# Mutating a minibinder against a Haladaptatus phasin

The target was a phasin protein from Haladaptatus, or possibly one domain of it.

Target sequence: MNNNPFAPMFELQRQSIDQGQKMIERSIEIQNEMTKSFAKAAESQKSAQEKGVDAWKSAIETSLNVVDATTPTDSTAFTDMQETIDNQFDTLNDIHTDVWESTERNIEAGADISEDMNEIFLSFVNDSVEMAMKTNKQFEERSETVVDATEVETQ

Starting binder: SPFRSFIENIIDGFAVIFYGFLIRLLELNLRIARRNGASPEEIRVLERRLRRAQRRRREAEERLAA

Predicted structure:
Amino acid sequence: MNNNPFAPMFELQRQSIDQGQKMIERSIEIQNEMTKSFAKAAESQKSAQEKGVDAWKSAIETSLNVVDATTPTDSTAFTDMQETIDNQFDTLNDIHTDVWESTERNIEAGADISEDMNEIFLSFVNDSVEMAMKTNKQFEERSETVVDATEVETQ
Amino acid sequence: SPFRSFIENIIDGFAVIFYGFLIRLLELNLRIARRNGASPEEIRVLERRLRRAQRRRREAEERLAA
Repeated sequence: MNNNPFAPMFELQRQSIDQGQKMIERSIEIQNEMTKSFAKAAESQKSAQEKGVDAWKSAIETSLNVVDATTPTDSTAFTDMQETIDNQFDTLNDIHTDVWESTERNIEAGADISEDMNEIFLSFVNDSVEMAMKTNKQFEERSETVVDATEVETQ
Repeated sequence: SPFRSFIENIIDGFAVIFYGFLIRLLELNLRIARRNGASPEEIRVLERRLRRAQRRRREAEERLAA
């Protein structure tokens, strides 16, 4: 049923998302067992989340490059999309930094909050994985539409 | 452009989830700060950051609904 030459790439992305989720779950289990250094745990979570946001941005840009390679006639639209992506992720990162500054200050004051923070973060990871899987399928469906349109034009 | 709208919807969907996470984190921070007797100035800073995150989530939700 899938004659799309891009389908294996989207399948690999889904496998990578699944493995990333499992790694994060394992890291949180380990951190819950090592709850004594809350300031260090917060710094590690901030860094991990920054890397997760960067990976998410990179996945979007990679998927966009695949679509661009199959519809190359509107370079202004892709430049505008790149600027939009950059601006929105800059806003997310700015707010994220502000929130983590507050979190780090309050972690120093509270010794018993790391498990609550990890629960909140894991809920975010699960929601993000669900959205990422949905998004991956939407990009795959879009690539199928481009492939079908190209086949019609070459007749 | 329908393609631009597609990308913007994906980014906005992620933003709703991400700001929701930040909102919950700020709400936890406020509970802890109040429990620990934080100064009114500290509480106002956290409340301002919470309202900013809530505004950003609403803006993303409104873009998705459009």

All structures and binding effects here were computed from modelled interfaces, and none was measured.

## Trial 1: R4L + G13A + F18Y

This combination was predicted to boost binding greatly and became the baseline. All three mutations lay in the binder's first helix. Where R4 had lacked a steady partner, L4 packed against target A77, F78 and M81, and A13 firmed up a marginal contact with target M131. Y18 kept the old contact with target L92 and added V53, H96 and F124. Broader nonpolar packing probably helped, though no single mutation could be credited.

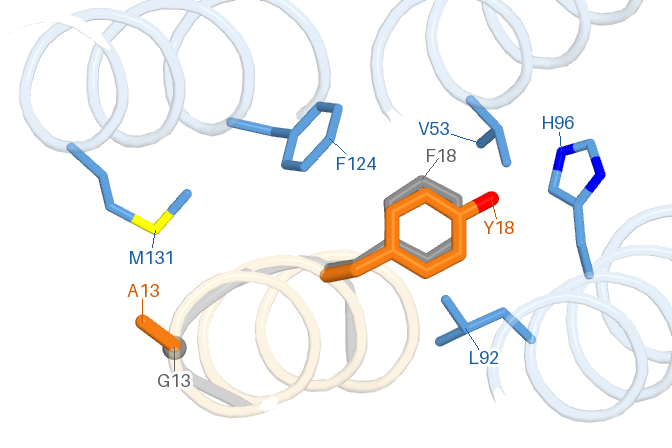
F18Y and G13A, with old side chains in gray, new ones in orange, and target V53, L92, H96, F124 and M131 in blue. Each close-up shows one of several predicted models, with close polar atoms joined by dashes; the description keeps to bonds found in a majority of the models.

## Trial 2: I7K + Y18F

The pair was predicted to be strongly deleterious. In the baseline, binder I7 lay against target L64, M81 and F139, so lysine introduced a charge at a nonpolar contact, while Y18F removed a hydroxyl near target H96. The variant could not be placed reliably, leaving no new contacts to explain the loss.

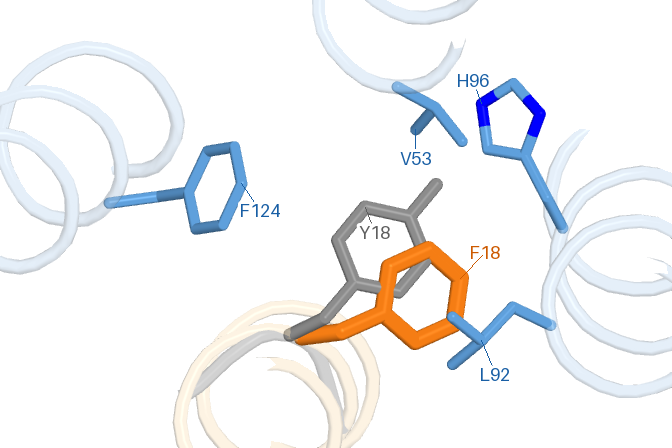
Y18F, overlaid on the baseline pose, with target V53, L92, H96 and F124.

## Trial 3: E8V + F14V

The predicted effect was neutral, and the baseline stayed. Binder V8 touched target M81 as the glutamate had. V14 kept target W56, F89 and M131 but no longer reached L92 or F124, while binder R31 gained a salt bridge to target D116. An aromatic ring at position 14 thus seemed dispensable in this combination.

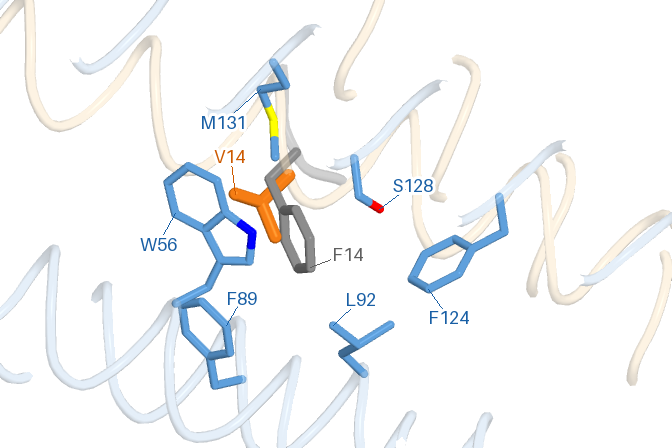
F14V among target W56, F89, L92, F124 and M131.

## Trial 4: F3P + I7P

These prolines were predicted to diminish binding. Binder F3 had packed against target V67, F139, R142 and V146, whereas P3 had no lasting partner. P7 only grazed target F139, and binder L4 lost its packing too. Proline offers little reach and lacks the backbone NH that a helix uses, so the start of the helix probably loosened.

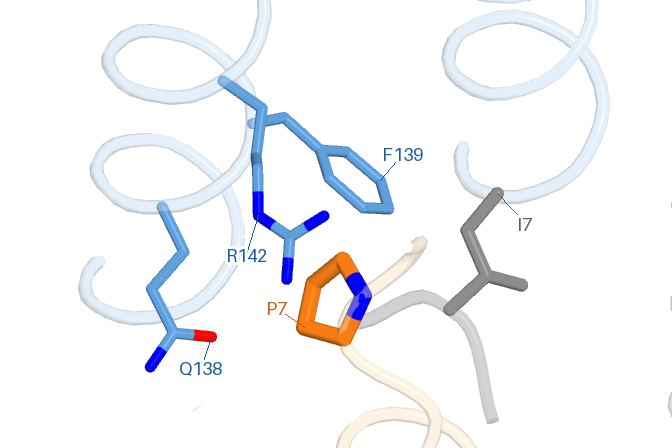
I7P near target Q138, F139 and R142, with the old binder overlaid on the new pose.

## Trial 5: Y18H + N29L

Predicted binding diminished sharply. Binder N29 had hydrogen-bonded to target T103, N106 and the backbone of V99. Leucine, whose side chain cannot make such bonds, lay against target I95, D98 and V99 in a shifted pose. Binder H18 kept target L92 but traded V53, H96 and F124 for Q88 and F89. Either mutation could have disturbed the helix's alignment.

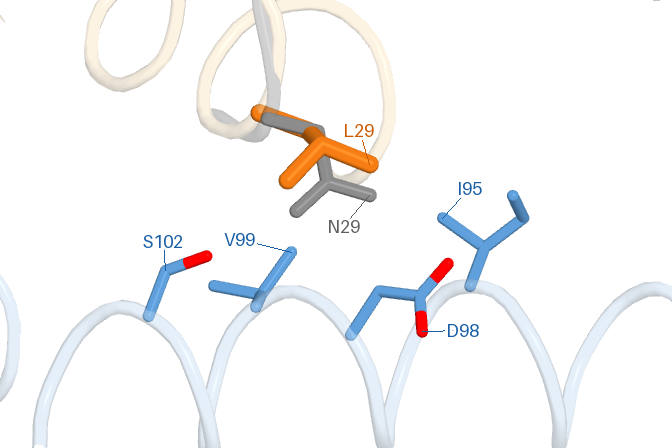
N29L beside target I95, D98, V99 and S102, with the old binder overlaid on the new pose.

## Trial 6: F21Y + N29L + R52D

Together these were predicted to be highly deleterious. Binder L29 again gave up the asparagine's hydrogen bonds, and the binder moved. Y21 retained target I120, F121 and F124 but exchanged Q49 for L92. On the second helix, R52D removed a salt bridge to target D98 and packing against I95. The lost polar contacts offered a plausible explanation.

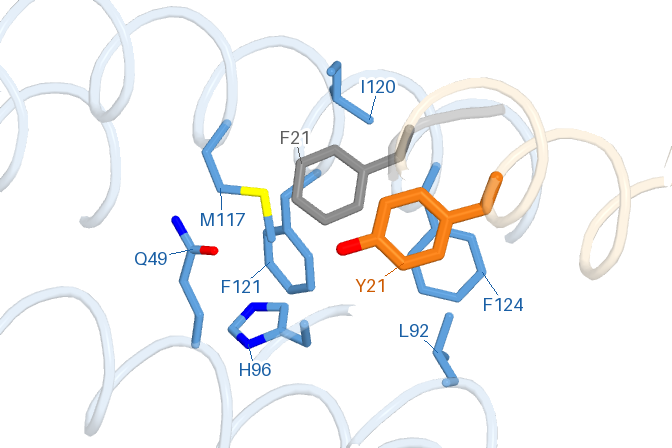
F21Y with target Q49, L92, I120, F121 and F124.

## Trial 7: F3P + I7E

The prediction for this pair was deleterious. Binder E7 still packed against target L64 and M81 and formed a salt bridge with R142, but lost F139. P3 merely brushed target R142. The new charge pair apparently could not offset the missing nonpolar packing.

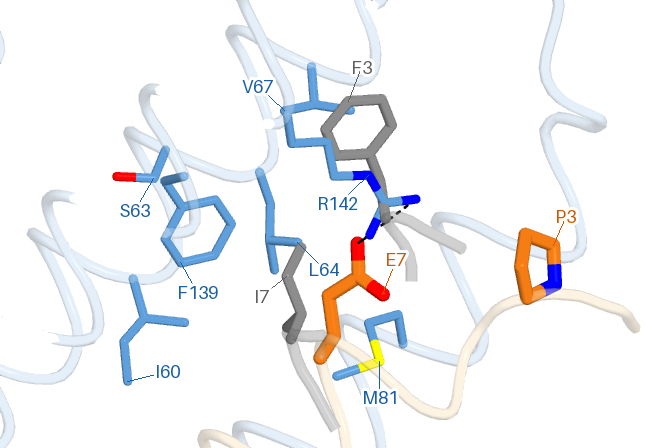
I7E and F3P near target L64, V67, M81, F139 and R142.

## Trial 8: F14V + N29S

Binding was predicted to diminish. The pose changed, with binder V14 against target W56, I60 and M131, and S29 hardly reaching target V99. Since F14V had been tolerated in trial 3, suspicion fell on serine, which is polar but probably too short to reproduce the asparagine's hydrogen bonds.

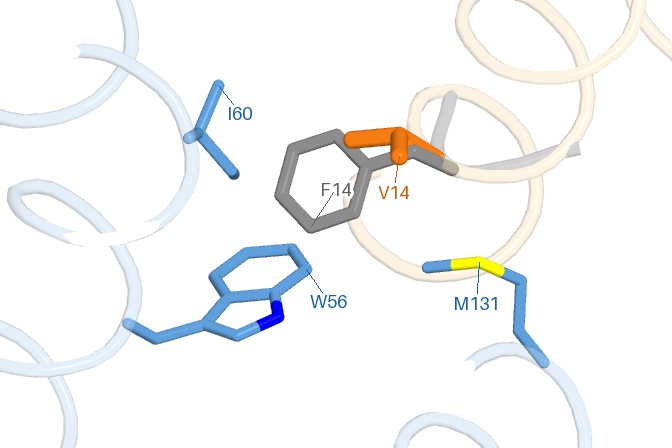
F14V with target W56, I60 and M131, the old binder overlaid on the new pose.

## Trial 9: Y18F + N29D

These mutations were predicted to diminish binding severely. Aspartate resembles asparagine in shape but lacks its donor amide, and binder D29 ended up near the likewise negative target D98. In the displaced binder, F18 met target W56, Q88, F89 and L92. Lost hydrogen bonds and charge repulsion may both have contributed.

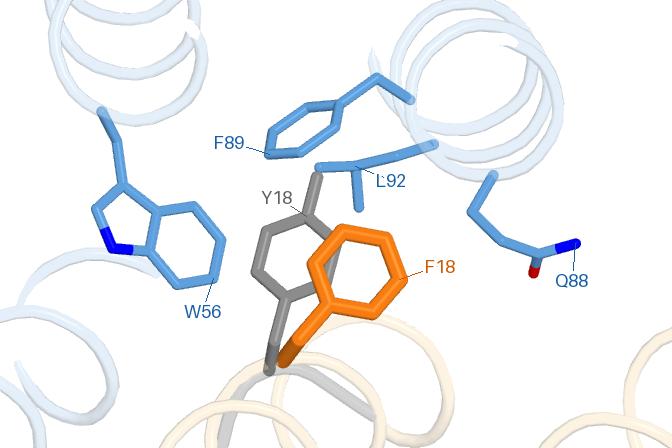
Y18F with target W56, Q88, F89 and L92, the old binder overlaid on the new pose.

## Trial 10: A13Y + Y19F

This variant was predicted to be deleterious. Binder Y13 still touched target M131, and F19 kept target L92 and I95, so the local contacts did not explain the result. Elsewhere, binder Y18 gained a hydrogen bond to target H96, while binder F14 and L25 lost target F124 and I120, respectively.

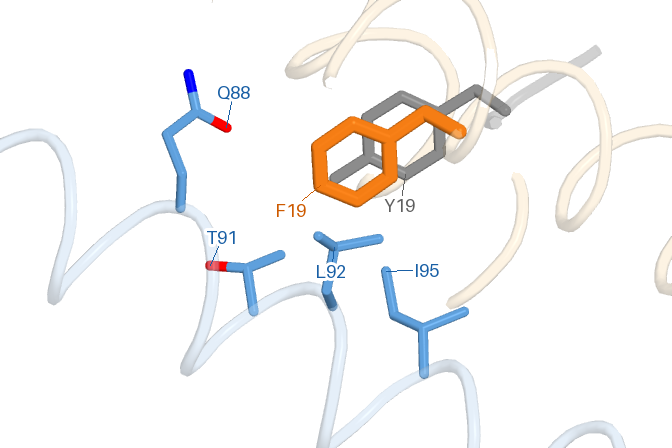
Y19F beside target Q88, T91, L92 and I95.

## Trial 11: F21L + I32M

Diminished binding was predicted here. Binder F21 had spanned target Q49, I120, F121 and F124, of which leucine reached only F124. M32 preserved the isoleucine's contacts with target N106, A111 and I113, making the missing ring at position 21 the likelier cause.

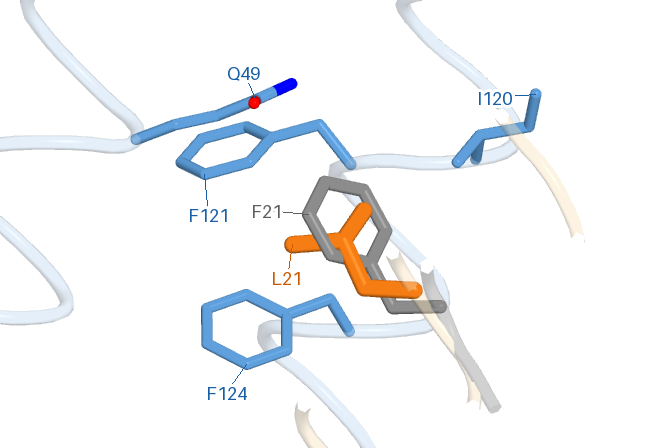
F21L with target Q49, I120, F121 and F124.

## Trial 12: L4M + N29M

The two methionines were predicted to be strongly deleterious. No dependable pose emerged, so their contacts were unknown. L4M kept a nonpolar side chain where leucine had met target A77, F78 and M81. N29M removed the amide that bonded around target T103, and seemed the more disruptive change given the earlier replacements there.

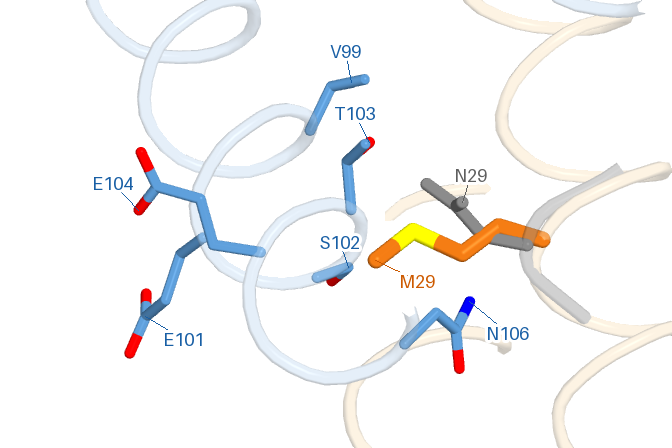
N29M, overlaid on the baseline pose, with target V99, S102, T103 and N106.

## Trial 13: L4M + Y18F

This pair was predicted to diminish binding. Binder M4 kept target A77 and M81 but swapped F78 for D80. F18 had the same neighbours as the tyrosine, target V53, L92, H96 and F124. The hydroxyl or the leucine's fit may have mattered, but such similar contacts left the cause open.

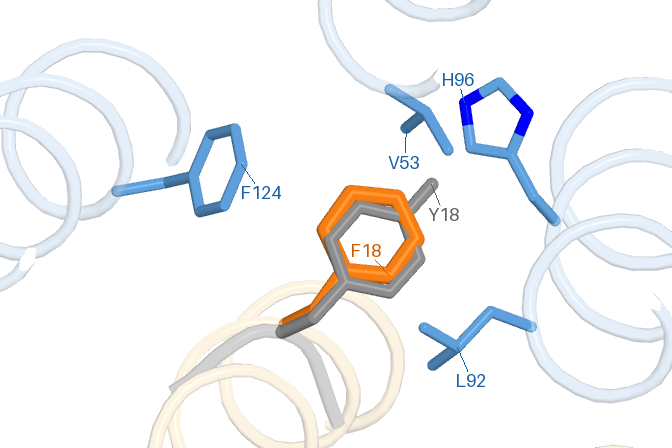
Y18F among target V53, L92, H96 and F124.

## Trial 14: I7K + L25M

The prediction was beneficial, and both mutations entered the baseline. Binder K7 kept target L64 and M81, lost F139 and gained a salt bridge to D68. Lysine can pack with its hydrocarbon stem while its tip pairs with an acid, which may have suited this site. M25 retained target V99, M117 and I120. I7K had also appeared in the unfavorable trial 2, so the accompanying mutation apparently mattered.

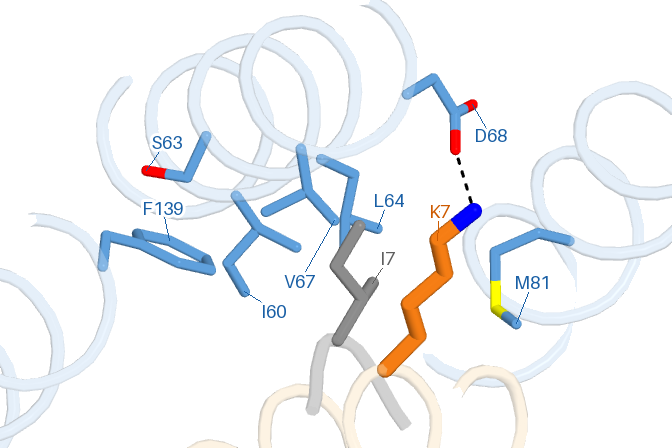
I7K with target L64, D68, M81 and F139.

## Trial 15: I17V + F21N

Against the new baseline, predicted binding diminished greatly. Binder V17 retained target F124, D127, S128 and M131. N21, however, kept only target F124, losing Q49, H96, I120 and F121. A small polar amide was probably a poor substitute for a ring on this largely hydrophobic patch.

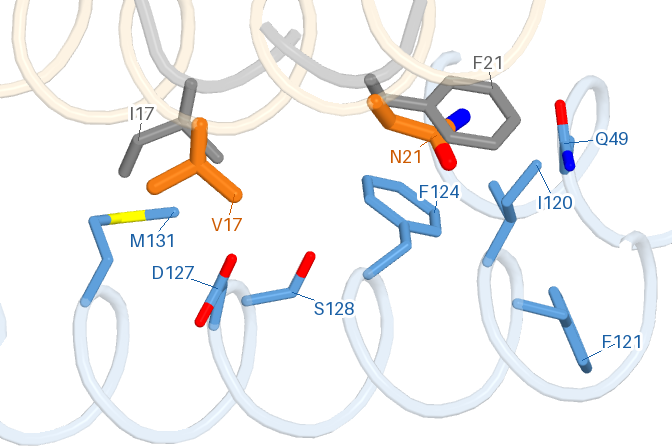
I17V and F21N with target Q49, I120, F121, F124, D127, S128 and M131.

## Trial 16: F21G + R24D

A strongly deleterious effect was predicted, and the binder's placement was uncertain. Glycine removed the ring at position 21 altogether. Binder R24 had packed against target I120 and hydrogen-bonded to S123, which a short aspartate would presumably struggle to do.

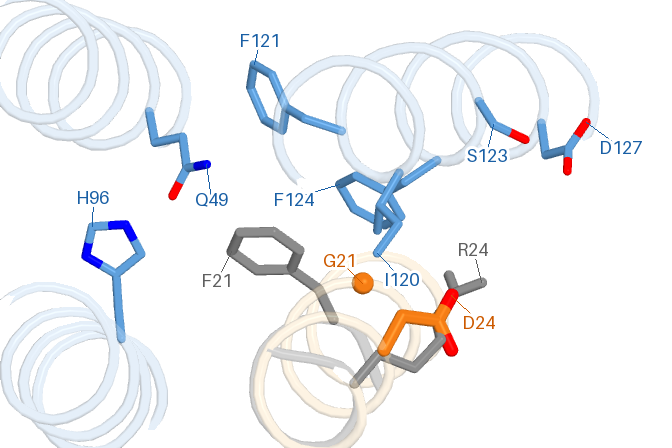
F21G and R24D, overlaid on the baseline pose, with target I120, F121, S123 and F124.

## Trial 17: F6E + F14I

These mutations were predicted to boost binding greatly and were carried forward. Binder E6 lost target Q138 but kept F139 and formed a salt bridge with R142. I14 kept target W56 and I60 while exchanging M131 and A132 for Q88 and F89. Binder F3 also gained target F78 and M81, and binder K7 switched its salt bridge from target D68 to D80. Charge pairing, a better aliphatic fit or both may have produced the gain.

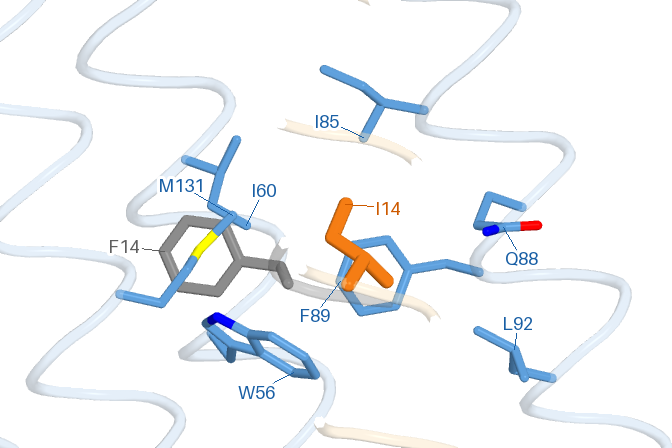
F14I among target W56, I60, Q88, F89 and M131.

## Trial 18: E6W + K7Y

The aromatic pair was predicted to be highly deleterious. Binder W6 packed against target Q138, F139 and R142, and Y7 against target L64, M81 and F139, but the salt bridges to target R142 and D80 disappeared. In this background, complementary charges seemed more useful than added bulk.

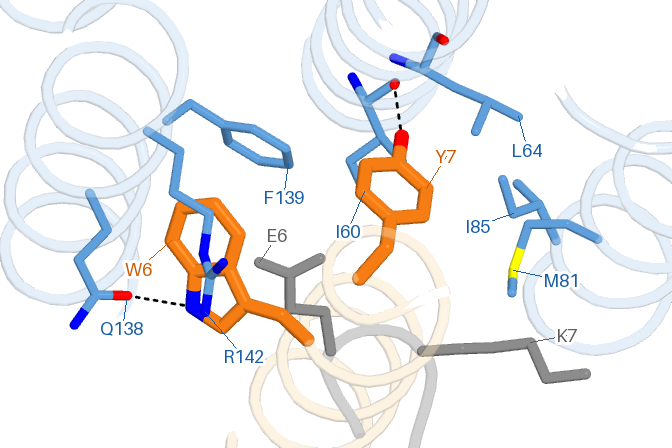
K7Y and E6W with target L64, M81, Q138, F139 and R142.

## Trial 19: Y18V + Y19A

Removing both tyrosines was predicted to diminish binding sharply, so the baseline stood. Binder Y18 had contacted target V53, W56, F89, L92 and H96 and hydrogen-bonded to N93, while Y19 covered target L92 and I95. The variant had no trustworthy pose, but its smaller side chains probably left the middle of the interface underfilled.

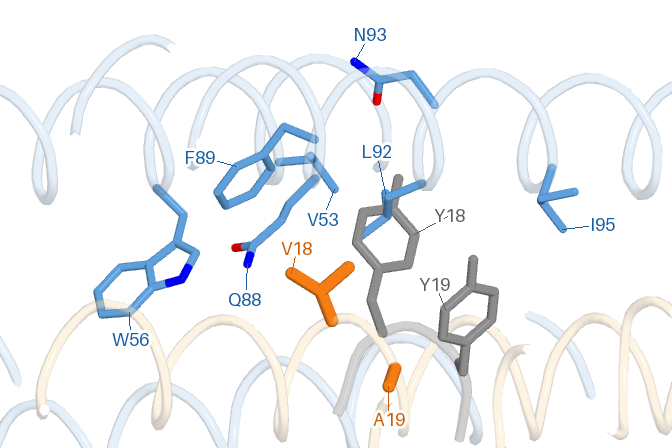
Y18V and Y19A with target V53, W56, F89, L92, N93 and I95.

## The final design

The best design came from trial 17 and was predicted to bind far better than the start. It carried R4L + F6E + I7K + G13A + F14I + F18Y + L25M, and its interface was modelled with confidence.

Final binder: SPFLSEKENIIDAIAVIYYGFLIRMLELNLRIARRNGASPEEIRVLERRLRRAQRRRREAEERLAA

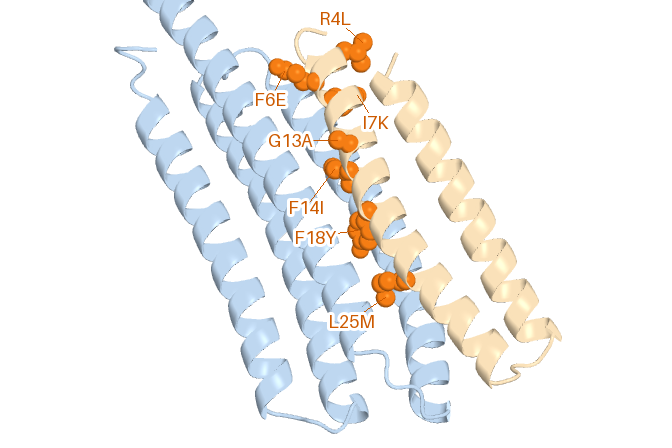
The final complex, with the target in pale blue, the binder in pale orange and mutated side chains as orange spheres.

## What this target wanted from a binder

The predictions favored a long helix with a hydrophobic middle. Binder Y18 supplied a ring near target V53, W56 and L92 and a hydrogen bond to N93, while binder F21 covered target I120, F121 and F124. Around them, the favored design had a small alanine at 13, isoleucine at 14, tyrosine at 19 and methionine at 25.

Toward the ends, the predictions favored matched polar groups alongside the packing of binder F3. Binder E6 and K7 paired with target R142 and D80, and the neutral amide of binder N29 suited target T103 and the V99 backbone.

Because mutations always came in combination, these preferences were inferences. The predictions disfavored variants with proline at binder positions 3 and 7, aromatics replacing the charges at 6 and 7, smaller side chains at 18 or 21, or any of the tested replacements for N29.